# Designing a minibinder against mosquito aralkylamine N-acetyltransferase

The binder covers a surface built from short helical stretches and the loops beside them, where small nonpolar patches lie among charged side chains and exposed backbone. That surface belongs to aralkylamine N-acetyltransferase from mosquitoes (Culicidae). All the structures and binding effects described here come from computation, and none has been measured.

Target sequence: MVNGDRIVLRVARADEVDLVRQTLRTIYYPEEAITISYVHGVEPTEDDERFSLSFVPQGTVVLAEDLDAGGKVVGVSVAGPIQPGDPELMVQEAATTETKKWSDILKLLALLEQTADVCGKFRLEKAYHVHILAVDPTYRGHALGKKVLKFQMDLAEQLGFGAISGDFTSVYSARIAEQLGMECISQFDMEGYRDEQGAQLFKPRDVHKVIKTCVKVF

Starting binder, a helical protein of 65 residues: MLEERLRARFSDEELEAFADAFREALENGVDLTHLKRQFEDPADRRLMEDYVVELGAEEQARRAR

Here is the predicted structure of the unmutated complex.
Amino acid sequence: MVNGDRIVLRVARADEVDLVRQTLRTIYYPEEAITISYVHGVEPTEDDERFSLSFVPQGTVVLAEDLDAGGKVVGVSVAGPIQPGDPELMVQEAATTETKKWSDILKLLALLEQTADVCGKFRLEKAYHVHILAVDPTYRGHALGKKVLKFQMDLAEQLGFGAISGDFTSVYSARIAEQLGMECISQFDMEGYRDEQGAQLFKPRDVHKVIKTCVKVF
Amino acid sequence: MLEERLRARFSDEELEAFADAFREALENGVDLTHLKRQFEDPADRRLMEDYVVELGAEEQARRAR
Repeated sequence: MVNGDRIVLRVARADEVDLVRQTLRTIYYPEEAITISYVHGVEPTEDDERFSLSFVPQGTVVLAEDLDAGGKVVGVSVAGPIQPGDPELMVQEAATTETKKWSDILKLLALLEQTADVCGKFRLEKAYHVHILAVDPTYRGHALGKKVLKFQMDLAEQLGFGAISGDFTSVYSARIAEQLGMECISQFDMEGYRDEQGAQLFKPRDVHKVIKTCVKVF
Repeated sequence: MLEERLRARFSDEELEAFADAFREALENGVDLTHLKRQFEDPADRRLMEDYVVELGAEEQARRAR
């Protein structure tokens, strides 16, 4: 029996990189739409994981722990700062990644950020971007995703950011964002995406898959 | 051991400058992964990623006092 009052949210410590890695491998990457739609393999790559884990020392990774299950981590969110010019830097990084898969994902992520243009549209020097929001599927029905995103919003404001943003890959996650006052400002058709050579690198299992970029200005 | 690896590759002055950049980035809400971009050698980037984790742990311990 899951008691939602016994699920505690906190910021991951800098020395918890391995705990976050195992959590992401368990509850995030196996179902993550971009990762599993890649035409040359569904497995996350080590350089993708290093990007996600690089935010642990940033102090912007949130964990949800079930006290009644020995402190089992049942929710995770990874966020970090974004700034004007980050899309160009992401494209430059894509040229030197260890894997082609991460290079291809970085280019897609750069396009999402360039299209949404959060910092430009809202005239911000920086914004707080949620890269990951994942909940253990056996813990659904306790509004845990909403609680974790709310925690990220409060943290972003406490850290002095003028806005929070995220790229939401499901109808459910986008609805949670809207319920917390985020406005979806951009949509991206995954099925329609083609790289510079015209190749389709991501074949979503739902051909109507849309990635929504949503923002809340504080 | 991390300290020995760091001092084998970088001077005390370089390590202090990096630690200052780390604190400034945290204070200003700048993505810490930008700090590794100043290093061209992948081995140095990995070593400095380890240093960022240590600096993060030190900062968290300091705030808890």

On the target, the loop carrying Pro57 and Gln58 meets binder residues Leu26, Val30, Leu32 and Val52. The binder's fourth helix also reaches target Arg13, Ala14 and Val17, while its third helix meets target Leu89 and Glu93. Each round makes one edit to the current lead, the best design so far.

## Round 1: Ala57Ile

With Ala57Ile, the design is predicted to bind far better. Binder Ala57, in helix 4, only grazes target Ala14, whereas isoleucine rests against both Ala14 and Asp15. The larger, branched side chain probably fills space beside this target loop that a methyl group leaves open. This variant becomes the current lead.

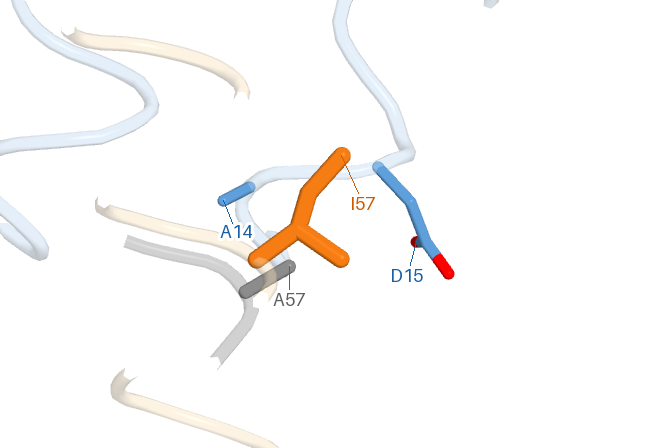
Ala57Ile beside target Ala14 and Asp15, with the old side chain in gray, the new one in orange and target residues in blue. In every panel, a dashed line is a polar contact in that particular model; some don't hold up in repeat predictions, and the text doesn't count them.

## Round 2: Val52Thr

Val52Thr is predicted to be strongly deleterious. At this helix 4 position, both side chains lie against target Pro57. Threonine is close to valine in shape but trades a methyl for a hydroxyl, which likely suits the nonpolar proline ring poorly. Elsewhere, binder Arg45 gains a hydrogen bond to target Thr96 and binder Glu49 a salt bridge to target Arg50, but these do not compensate. The lead keeps Val52.

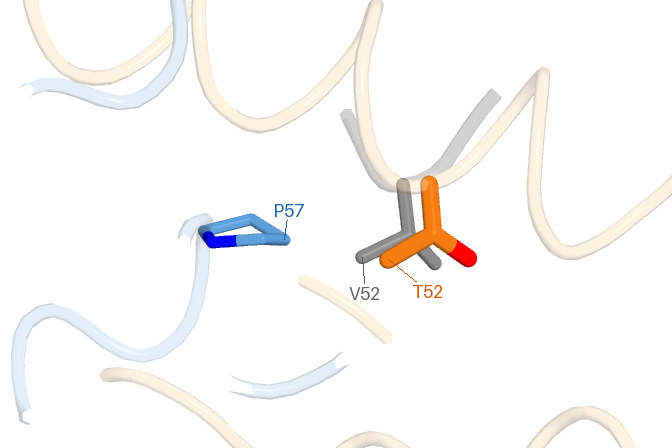
Val52Thr next to target Pro57.

## Round 3: Leu32Gly

The Leu32Gly variant is expected to be a much weaker binder. Leu32, in helix 3, nestles against target Pro57 and Gln58, and its backbone hydrogen-bonds to Gln58. With glycine, the binder cannot be placed reliably on the target, so there are no new contacts to interpret. Lost packing and a more flexible helix are both plausible causes. Leu32 stays.

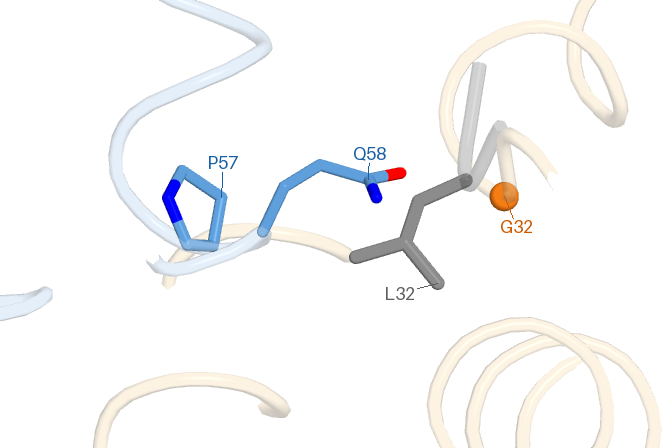
Leu32Gly with target Pro57 and Gln58.

## Round 4: Glu49Gln

Glu49Gln ranks worse than the current lead. The glutamate, in helix 4, makes only marginal contact with target Arg50, and glutamine settles against target Ser54 instead. Removing a negative charge near Arg50 may cost some attraction.

Other contacts shift too. Binder Asp31 comes close to the similarly charged target Asp86, His34 replaces Arg37 against target Leu89, and Pro42 meets target Glu98. The cause is therefore hard to pin down, and the edit is dropped.

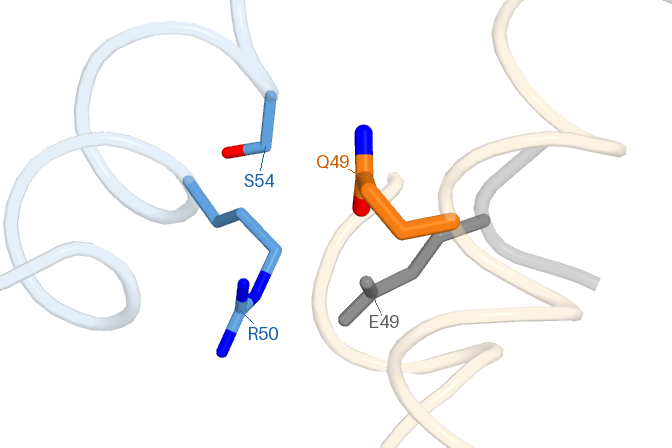
Glu49Gln near target Arg50 and Ser54.

## Round 5: Leu32Ser

Leu32Ser is predicted to bind far worse. Serine keeps the backbone hydrogen bond to target Gln58 and adds another to that residue, but gives up leucine's packing against Pro57 and Gln58. New contacts from binder Arg45 to target Thr96 and from binder Glu49 to target Arg50 do not rescue it. Together with the glycine result, this suggests that position 32 needs nonpolar bulk, and the lead retains leucine.

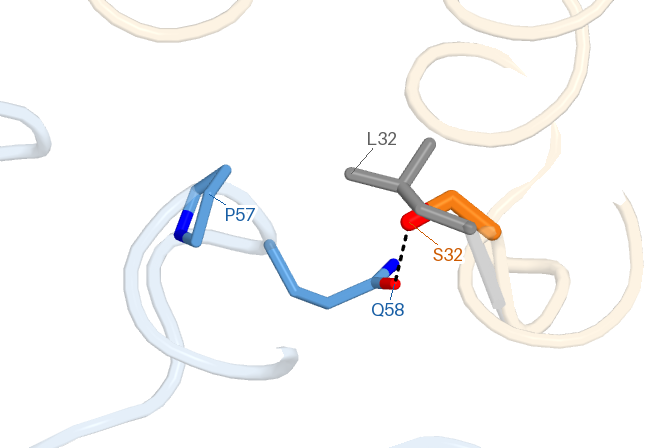
Leu32Ser alongside target Pro57 and Gln58.

## Round 6: Asp31Arg

The charge reversal Asp31Arg is predicted to be beneficial. In the loop before helix 3, aspartate simply lies against target Pro81. Arginine keeps that contact, reaches target Phe55, hydrogen-bonds to the Pro81 backbone and forms a salt bridge with target Asp86. Its long stem appears to suit the two rings, while its positive tip finds polar partners. Arg31 joins Ile57 in the current lead.

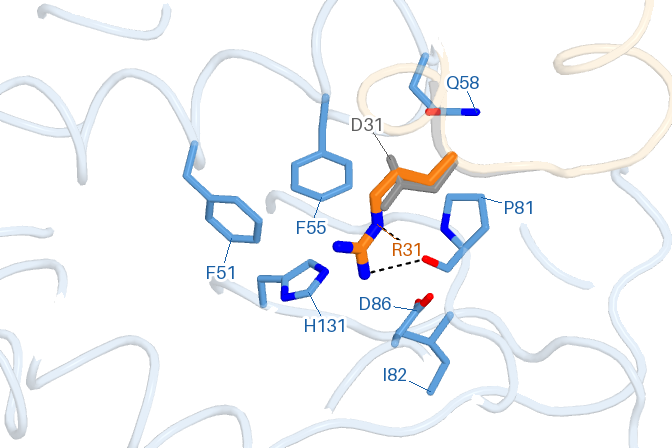
Asp31Arg among target residues including Phe55, Pro81 and Asp86.

## Round 7: Val52Met

Val52Met is predicted to be neutral. Methionine only brushes target Pro57, where valine sits snugly, yet the ranking hardly moves. Set beside the threonine result, this suggests that staying nonpolar matters more here than a close fit. The lead is unchanged.

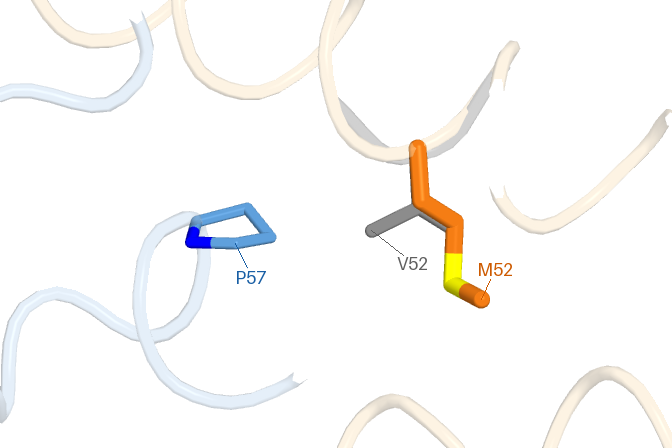
Val52Met beside target Pro57.

## Round 8: Asn28Ala

Asn28Ala ranks about level with the current lead. This helix 2 residue hydrogen-bonds to target Lys126 through its backbone, which alanine does too, probably explaining the tolerance. Elsewhere, binder Val53 gains contact with target Pro57, while binder Leu26 loses its contact with target Gln58. Asn28 is kept.

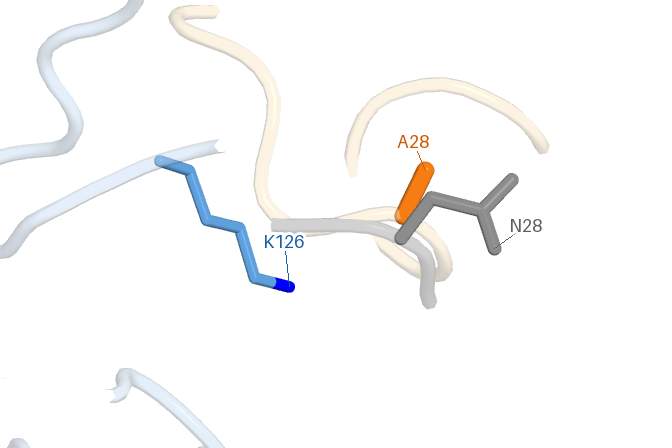
Asn28Ala with target Lys126.

## Round 9: Arg31Ile

Arg31Ile is expected to give a weaker binder. Isoleucine still touches target Phe55 and Pro81, but it can form neither the hydrogen bond to the Pro81 backbone nor the salt bridge with Asp86. Binder His34 also loses a hydrogen bond to target Asp86. Packing alone seems to fall short of what arginine offers, so Arg31 remains.

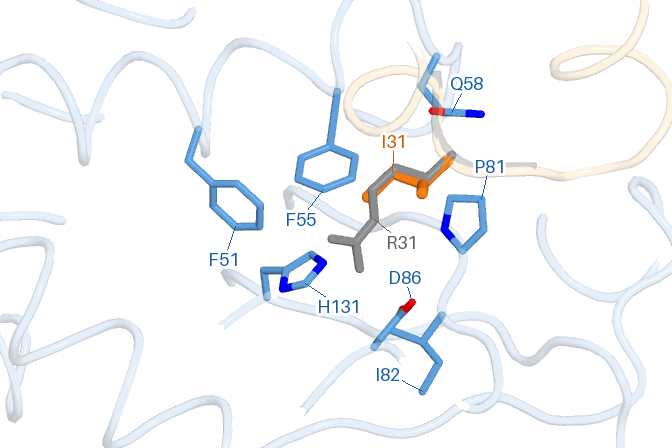
Arg31Ile and the surrounding target residues, including Phe55, Pro81 and Asp86.

## Round 10: Asn28Val

With Asn28Val, predicted binding is about the same. The backbone hydrogen bond to target Lys126 again survives. Asparagine, alanine and valine differ in polarity and shape yet rank alike, which implies that this side chain contributes little. The edit is not carried forward.

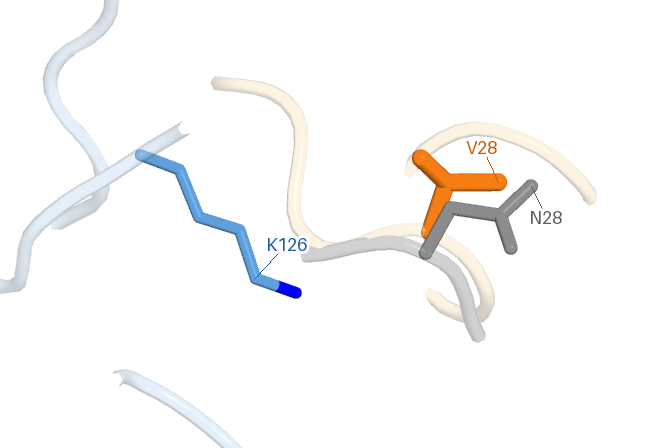
Asn28Val near target Lys126.

## Round 11: Val52Trp

The Val52Trp variant is expected to bind about as well as the current lead. Tryptophan leans on target Pro57, as valine does. Binder His34, Pro42 and Arg45 gain contacts with target Leu89, Glu98 and Thr96, respectively, while binder Arg37 loses its salt bridge to target Glu93. Position 52 apparently has room for a large hydrophobic group but draws no net benefit from it. Valine stays.

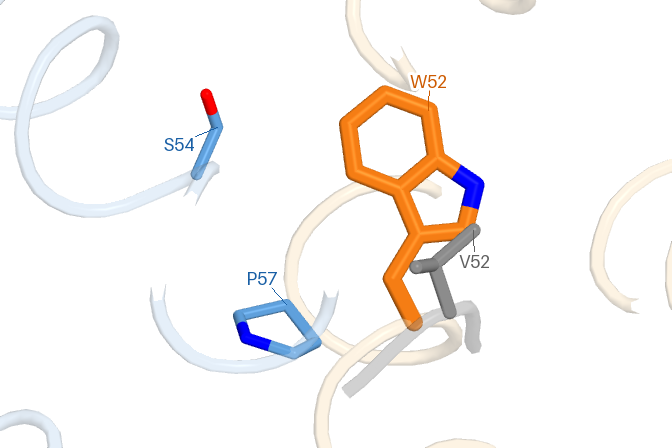
Val52Trp with target Ser54 and Pro57.

## Round 12: Leu32His

Leu32His is predicted to be deleterious. Histidine preserves the packing and backbone hydrogen bond with target Gln58, and it adds a hydrogen bond to the backbone of target Ser54. However, the Pro57 contact disappears, and binder Arg46 no longer rests against target Arg50.

The penalty is milder than with glycine or serine, perhaps because the ring supplies some of leucine's bulk. Once more, an extra hydrogen bond seems a poor trade for covering Pro57, and Leu32 is retained.

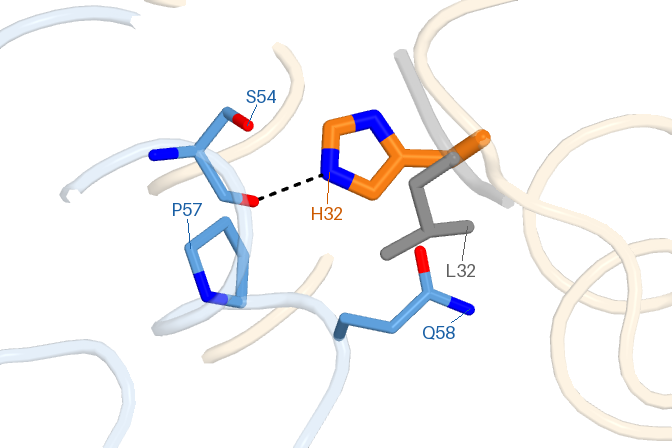
Leu32His beside target Ser54, Pro57 and Gln58.

## Round 13: Arg46Leu

Arg46Leu leaves the ranking essentially unchanged. In helix 4, Arg46 has mixed contacts: it forms a salt bridge with target Glu98, but also lies against target Arg50, bringing two positive charges together. Leucine keeps the Arg50 packing and removes both the attraction and the repulsion, which may roughly cancel. The lead keeps Arg46.

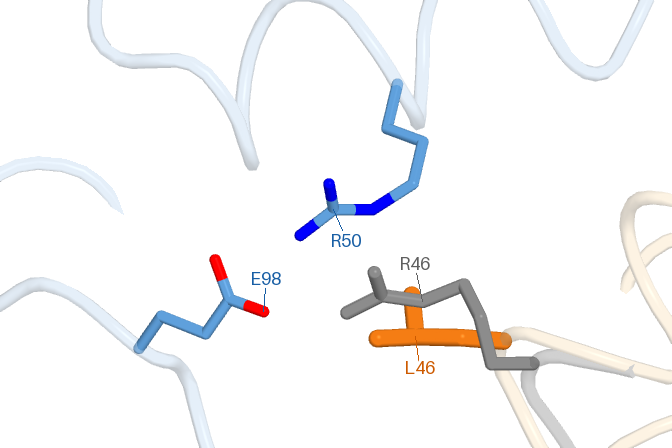
Arg46Leu with target Arg50 and Glu98.

## Round 14: Arg31Leu

With Arg31Leu, the design ranks worse. Like isoleucine, leucine maintains contact with target Phe55 and Pro81 while giving up the bonds to the Pro81 backbone and Asp86. Two differently shaped hydrophobic residues thus fall short in the same way, which strengthens the inference that arginine's charged tip matters. Arg31 stays in place.

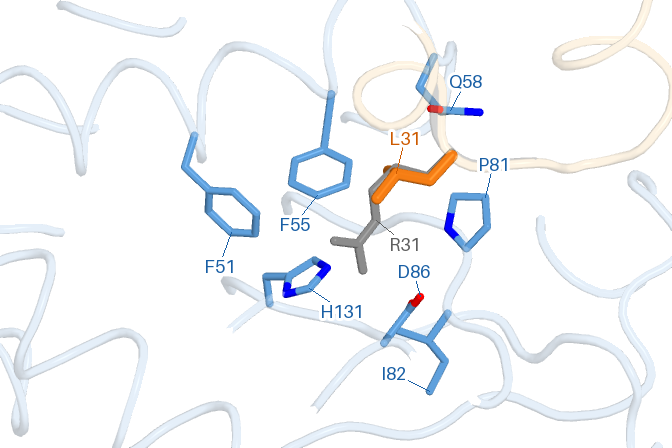
Arg31Leu amid target residues including Phe55, Pro81 and Asp86.

## Round 15: Thr33Trp

Thr33Trp is predicted to bind better. Threonine, in helix 3, scarcely reaches target Ser54. Tryptophan spreads across target Arg50, Phe51, Ser54 and Glu93, and hydrogen-bonds to Glu93. Its broad indole ring, with one polar NH, seems well matched to a site spanning two target helices.

Elsewhere, binder Arg31 and Glu49 gain salt bridges to target Glu113 and Arg50, respectively, and binder His34 meets target Leu89, while binder Arg37 loses its bridge to target Glu93. These shifts may also contribute. The edit is carried forward.

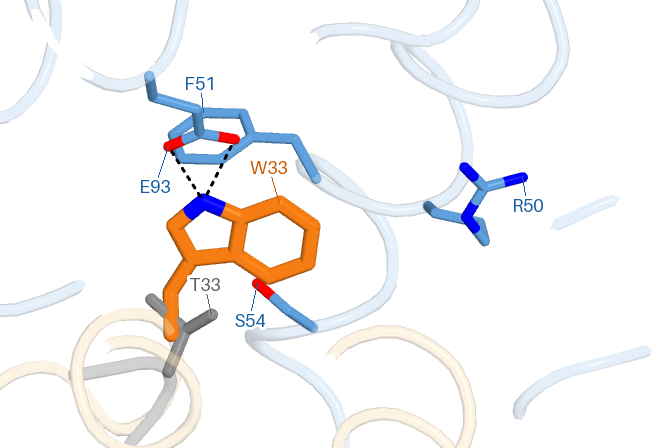
Thr33Trp with target Arg50, Phe51, Ser54 and Glu93.

## What this target wants from a binder

The best design overall combines Ala57Ile, Asp31Arg and Thr33Trp. It is predicted to bind far better than the start, and its interface is modelled with confidence.

Final sequence: MLEERLRARFSDEELEAFADAFREALENGVRLWHLKRQFEDPADRRLMEDYVVELGIEEQARRAR

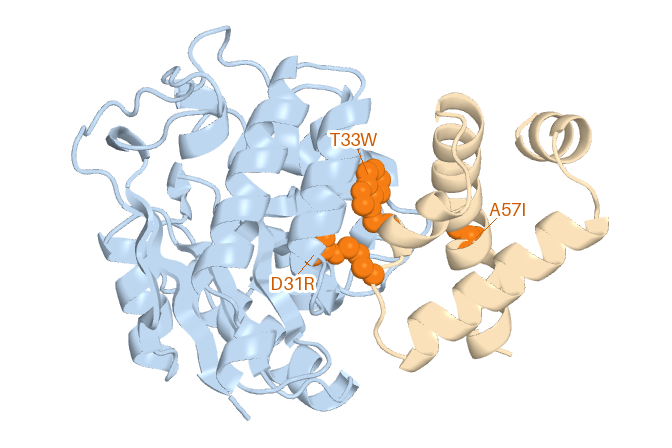
The whole final complex, with the target in pale blue, the binder in pale orange and the side chains from Asp31Arg, Thr33Trp and Ala57Ile as orange spheres.

The predictions favor an interface built around binder positions 31 to 33. Position 31 does best with arginine, which combines packing against target Phe55 with polar bonds to the Pro81 backbone, Asp86 and Glu113. Position 32 calls for nonpolar bulk, with leucine covering target Pro57 and Gln58. At position 33, tryptophan is favored over threonine for reaching from target Phe51 to Glu93.

Along helix 4, the predictions favor isoleucine over alanine at binder position 57, against target Ala14 and Asp15. They also favor a hydrophobic residue at position 52, where valine, methionine and tryptophan rank alike. Binder positions 28 and 46 tolerate the substitutions tried.

The predictions argue against small or polar residues at position 32, threonine at 52, an acidic or purely hydrophobic side chain at 31, and glutamine in place of Glu49. Added hydrogen bonds are not expected to make up for lost nonpolar contact around target Pro57.